The target is bacterial tRNA(adenine(34)) deaminase.

Target sequence: MEIENFIHLALIQAKKALHIGEVPIGSVIVNKDKEIVGVGYNKTEKLSDPTAHAEIIAIKSAAKKLGDWRLDGHTIFTTIQPCEMCMGAIIEARIEEVYYGSTNTKKKNERKLIKSQLIKDAECTNLLKEFFKDLR

Starting binder: DKDYKVFDILDALLSKEVFKELLKILKKMDKKREKEAREAYKNGDKDKFLDIVIMNLSDEETMELMNVIKEYEEKKKKKKQ

In silico complex, binder last:
Amino acid sequence: MEIENFIHLALIQAKKALHIGEVPIGSVIVNKDKEIVGVGYNKTEKLSDPTAHAEIIAIKSAAKKLGDWRLDGHTIFTTIQPCEMCMGAIIEARIEEVYYGSTNTKKKNERKLIKSQLIKDAECTNLLKEFFKDLR
Amino acid sequence: DKDYKVFDILDALLSKEVFKELLKILKKMDKKREKEAREAYKNGDKDKFLDIVIMNLSDEETMELMNVIKEYEEKKKKKKQ
């Protein structure tokens, strides 16, 4: 199946979002054998969830079906270029390839200066160390 | 363009082969939805048939149908060779 046809399947998901009044964005995830194992469409308004983007939902869908958060060898097809948040989720999931049907110019440069500071705390560090110590 | 791509998917969805698999998917869950899909297909009611496909399938049912469409398109290409 050609890459373009997987984008068309993502468009079916985008039409679901459109039908419920959401931004019409859809995604599908395929495994190494080109089987569709994850689907998602935008639900941010319906779920009152700023992370409920089509890509995030599709990743959760595929991981649940696989029983594993690691999506090595998987490919995501999505109707619009992933935002920074979704690209981070795609990378964290170890998805190998991303294809998108259009560019997203809406929120580039949305990166705000957010105060961020290290509050070094030995208990936070030690809890993590004790966890990995027990895995030995 | 987009119009060409939409026609390819619609042709697969309206094929007798894919329709039979859709009915198997719906039969697992709800006899009412299976009956509605049969009637829409028989009557040529494309809008209602697409509504059933687009709006009434769960995520799992949608993935099953998308994989059926993928295999139909692959077989169609091989037969043209």

All structures and binding effects here are a model's predictions, presumably reasonable guesses but not measurements.

## Candidate 1

Y4F/L50M leaves predicted binding about the same. Neither binder position holds a steady target contact before or after, so we keep the starting design.

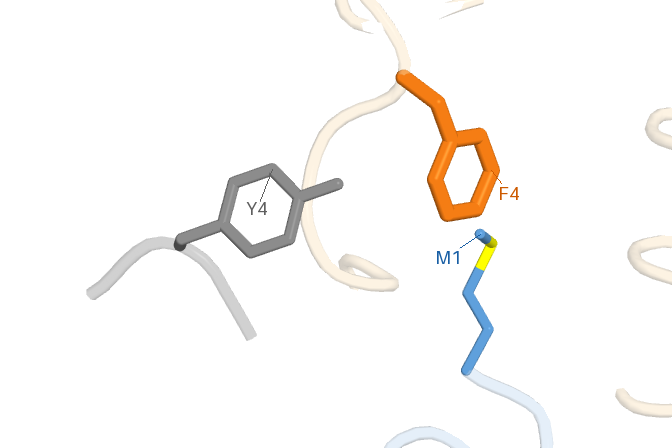
Y4F near target Met1, with the old side chain gray, the new one orange and target residues blue. The close-ups each come from a single predicted structure, whose polar contacts are dashed; the text counts only contacts that most of the models share.

## Candidate 2

I9N/M55L makes no real difference in silico. The binder's Ile9 lies against target His8 and Ile12, whereas the polar Asn9 keeps only His8. Leu55 retains methionine's contact with target His19 and adds Lys16. With other contacts shifting too, gains and losses may cancel.

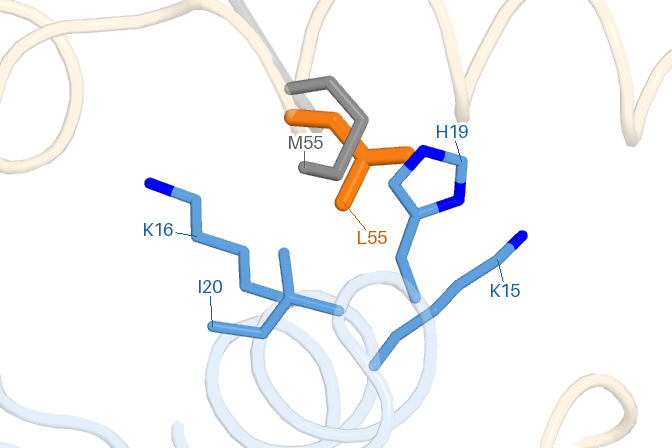
M55L beside target Lys15, Lys16, His19 and Ile20.

## Candidate 3

With K5Y/D51V, predicted binding is essentially unchanged. The binder loses Lys5's salt bridge to target Glu4 and its packing against His8, which suggests both are dispensable. Position 51 only grazes target His19, whether charged or hydrophobic.

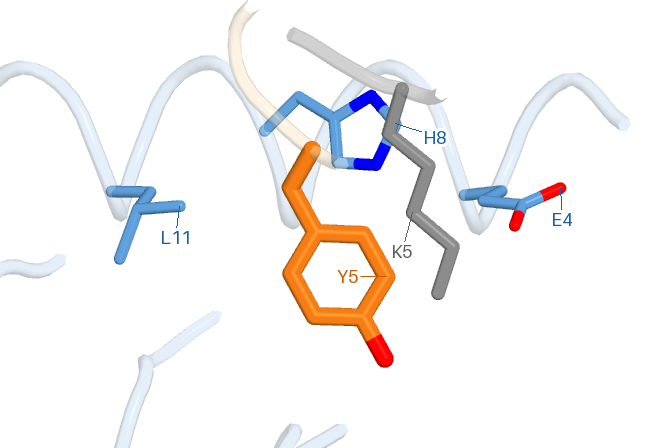
K5Y with target Glu4, His8 and Leu11.

## Candidate 4

K5Q/N67V is a far poorer predicted binder, and no reliable pose emerges. The binder's Asn67 hydrogen-bonds to the backbone of target Ile36, which a valine side chain cannot do. Since losing Lys5 was tolerated in candidate 3, I suspect N67V, though it is not tested alone.

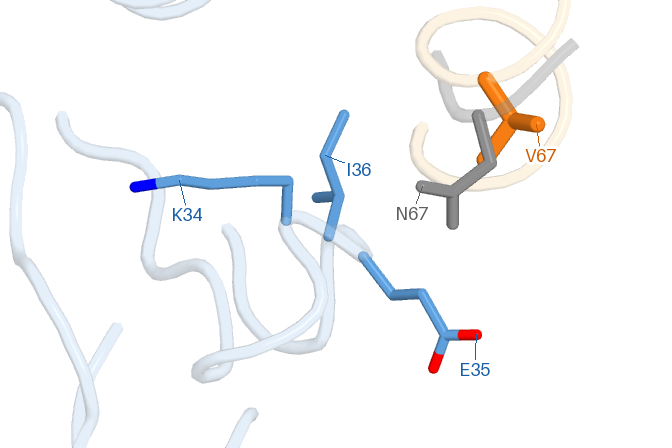
N67V near target Lys34, Glu35 and Ile36.

## Candidate 5

L57F/E74S underperforms in silico. The binder's Leu57 sits in a loop and only brushes target Lys16, while Glu74 has no steady partner. The new pose is uncertain, and the old contacts do not explain the loss.

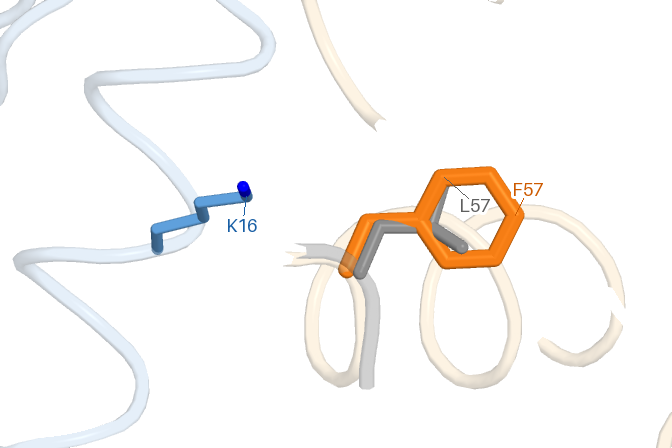
L57F beside target Lys16.

## Candidate 6

D59L/E74A is predicted to destabilize the complex greatly, leaving no trustworthy pose. The binder's Asp59 rests against target Val39, so leucine might seem a natural fit. But target Lys16 and Lys43 are in this neighborhood too, and may favor a negative charge.

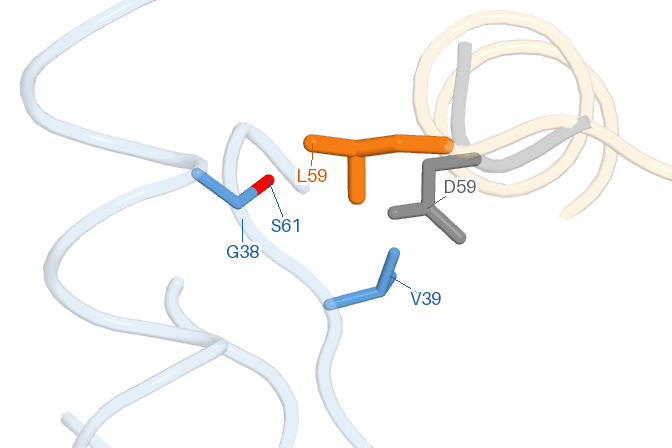
D59L with target Gly38, Val39 and Ser61.

## Candidate 7

I9E/E74A performs about as well in silico as the starting design. Glu9 gives up isoleucine's packing and just skims target His8, while binder Phe7 picks up target Ile12. Position 9 again seems forgiving. Ala74 makes no steady contact, and its tolerance here points to D59L as the likelier problem in candidate 6.

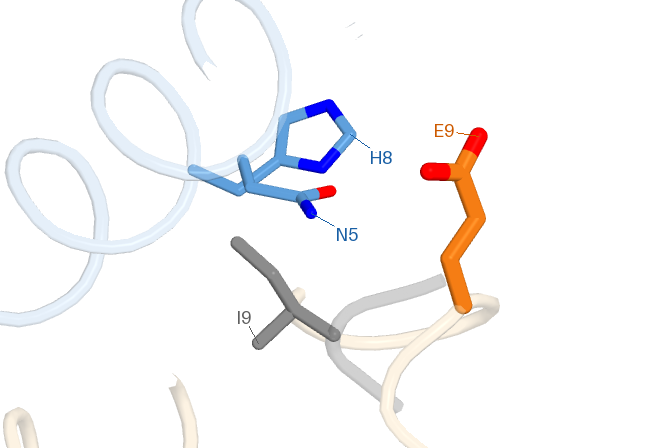
I9E near target Asn5 and His8.

## Candidate 8

Predicted binding is much stronger with Y4F/V6W. Neither original binder residue engages the target steadily. Now Trp6 lies against target Ile12 and Lys15, while Phe4 packs against Leu11 and makes a backbone hydrogen bond with Lys15. Binder Glu60 also gains a salt bridge to target Lys65.

A broad indole suits the hydrophobic surface offered by an isoleucine and a lysine's stem. Y4F brought no gain in candidate 1, so tryptophan probably drives this, perhaps with help from Phe4. Both swaps carry forward.

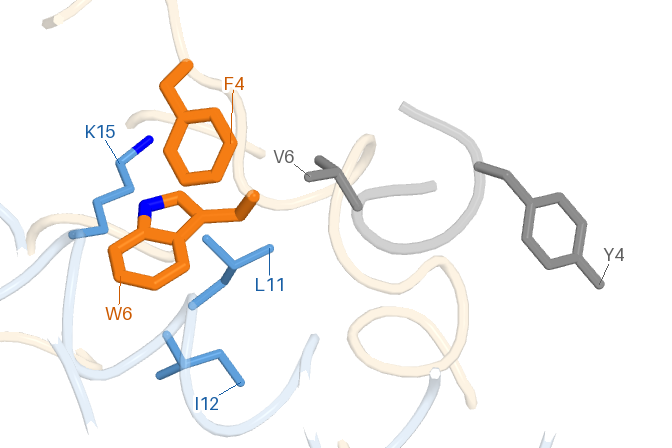
V6W and Y4F against target Leu11, Ile12 and Lys15.

## Candidate 9

I54Y/E60I is a much poorer predicted binder than the best design so far. Where binder Ile54 lightly touches target Ile12 and Lys16, Tyr54 packs against Ile12, Lys15 and His19. However, Ile60 cannot keep the salt bridge to target Lys65, and binder Met55 loses target Lys16. The ring may crowd its neighbors, or the lost charge may matter.

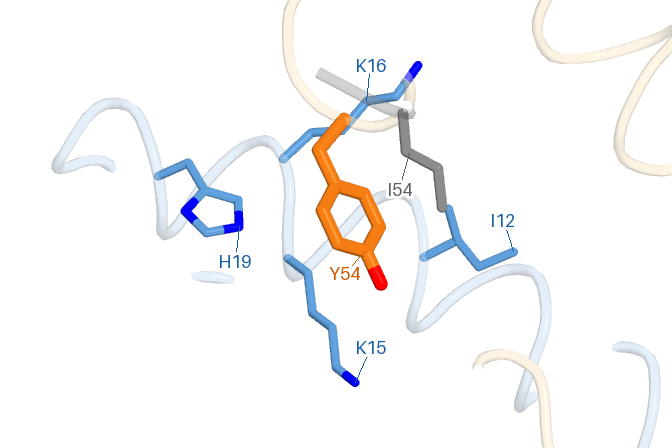
I54Y among target Ile12, Lys15, Lys16 and His19.

## Candidate 10

D59N/N67D weakens predicted binding sharply, and the binder finds no dependable pose. Both swaps preserve shape but alter charge. Binder position 59, against target Val39, loses its negative charge near Lys43. Asp67 lacks the amide to donate a hydrogen bond to target Ile36's backbone, and puts an acid beside Glu35. Either could be responsible.

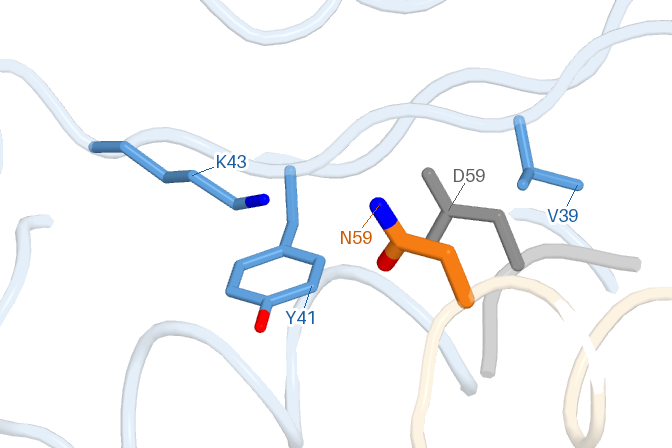
D59N with target Val39, Tyr41 and Lys43.

## Candidate 11

F49L/L50M outperforms the best design so far in silico. Binder position 49 stays out of contact, but the flexible Met50 reaches target Ile12, which Leu50 did not. Binder Trp6 takes over target Leu11 from Phe4, and binder Leu57 gains a backbone hydrogen bond with target Lys16.

L50M made no steady contact in candidate 1, so any benefit may depend on Trp6 or Leu49. We keep both swaps.

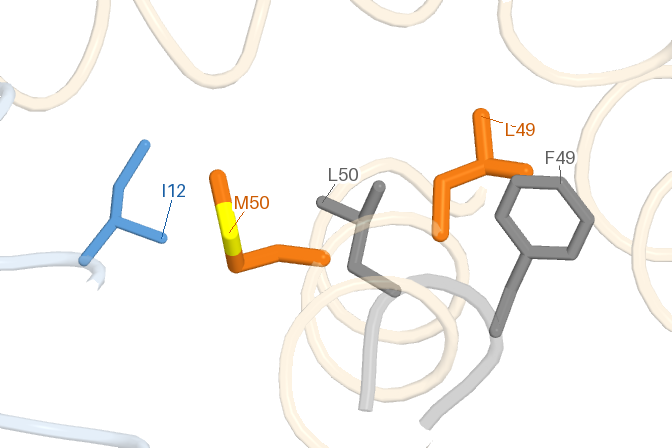
L50M and F49L with target Ile12.

## Candidate 12

For E60D/M63E, predicted binding is far weaker and the pose is unresolved. The binder's Met63 spreads across target Ile36, Val37, Gly38 and Val39 and reaches Lys65. Burying a carboxylate on that mostly nonpolar surface should be costly. Binder Glu60 by now only brushes target Lys65, making its shortening the lesser suspect.

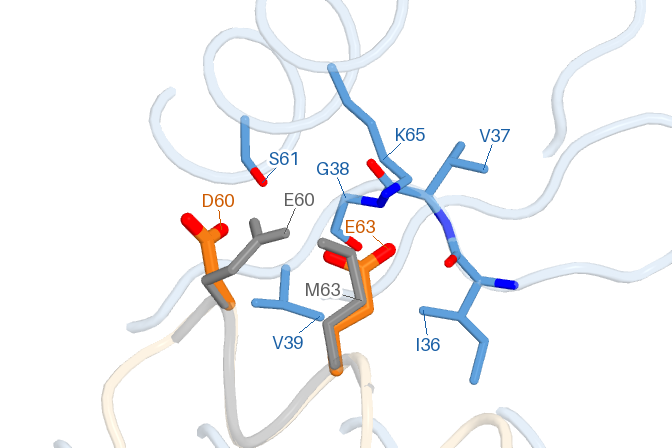
M63E and E60D by target Ile36 through Val39, Ser61 and Lys65.

## Candidate 13

E34M/E74Y is predicted to stabilize the complex, and both swaps carry forward. The binder's Glu74 hardly reaches target Met1, but Tyr74 packs against and hydrogen-bonds to Glu4, a better partner for a hydroxyl than for another acid. Binder Phe4 also gains packing with target Phe6 and a backbone hydrogen bond with His8. Binder position 34 stays out of contact, so tyrosine is the more plausible contributor, though untested alone.

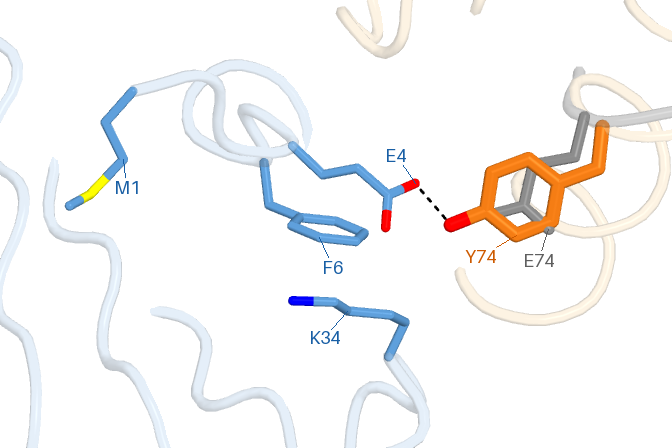
E74Y with target Met1, Glu4, Phe6 and Lys34.

## Candidate 14

D3H/N56V has little effect on predicted binding. The binder's Asp3 rests against target Asn5, while His3 only skims Glu4 and Asn5, suggesting that this contact matters little. Binder position 56 has no steady partner either way.

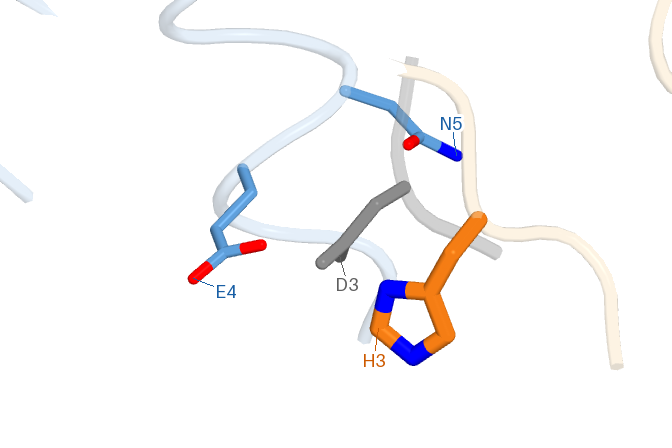
D3H beside target Glu4 and Asn5.

## Candidate 15

D3H/M29Y underperforms the best design so far by a wide margin in silico. His3 loses target Asn5, and binder position 29 has no steady contact before or after. Yet binder Phe4, Trp6 and Met50 lose their packing against target Phe6, His8 and Ile12, respectively. Since D3H was tolerated in candidate 14, the bulky Tyr29 may be disturbing the binder's own helix packing.

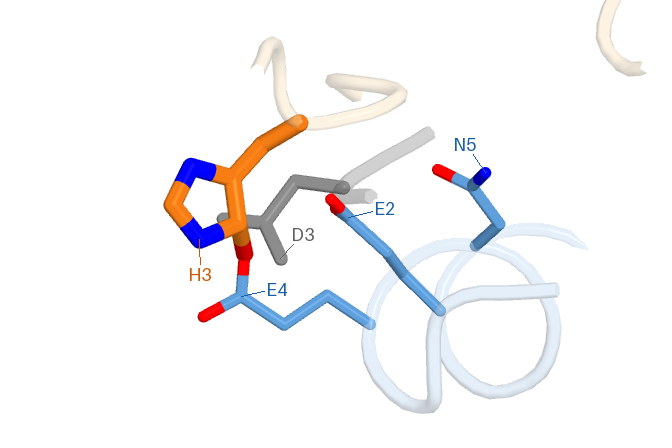
D3H near target Glu2, Glu4 and Asn5.

## Candidate 16

D3H/W6N is a poorer predicted binder. The binder's Trp6 covers target His8, Leu11, Ile12 and Lys15, whereas the small, polar Asn6 holds no steady contact, nor does His3. Binder Phe4 loses target Phe6 and His8, and Tyr74 loses its hydrogen bond to Glu4. This fits tryptophan anchoring the region, although D3H may contribute.

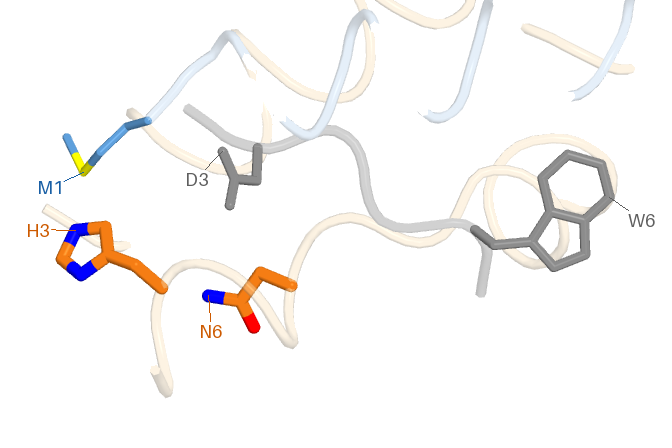
W6N and D3H with target Met1.

## What the target wants

The best design overall is candidate 13, carrying Y4F/V6W/E34M/F49L/L50M/E74Y. It is a far better predicted binder than the start, with a confidently modelled interface.

Final binder: DKDFKWFDILDALLSKEVFKELLKILKKMDKKRMKEAREAYKNGDKDKLMDIVIMNLSDEETMELMNVIKEYEYKKKKKKQ

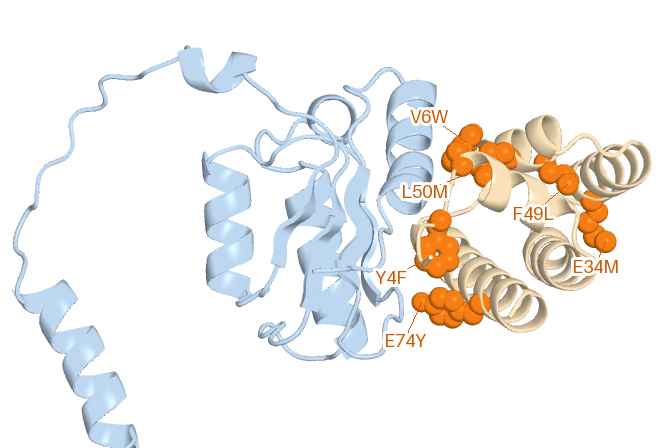
The final complex, with the target pale blue, the binder pale orange and side chains that differ from the start as orange spheres.

The predictions favor hydrophobic cover for the target helix around Ile12: a large aromatic at binder position 6, supported by Phe4, Met50, Ile54 and Met55. The binder's fifth helix supplies the other main surface, with flexible, nonpolar Met63 along target residues 36 to 39 and Met66 against Leu9, Ile12, Val28, Ile36 and Val39. Met66 is never varied, so its role rests on the structure alone.

Around these, the predictions favor specific polar partners. Binder Asp59 forms salt bridges with target Lys16 and Lys43 and a hydrogen bond with Gln13. Binder Thr62 hydrogen-bonds to target Lys16, Asn67 to the backbone of Ile36, and Tyr74 to Glu4. Binder positions 5 and 9 appear tolerant, at least in the starting design.

The predictions argue against neutralizing binder position 59, charging 63, removing the amide at 67 or shrinking 6. Added bulk at 29, 54 or 57 also accompanies weaker predicted binding. Because every swap comes paired with another, these position-by-position lessons remain inferences.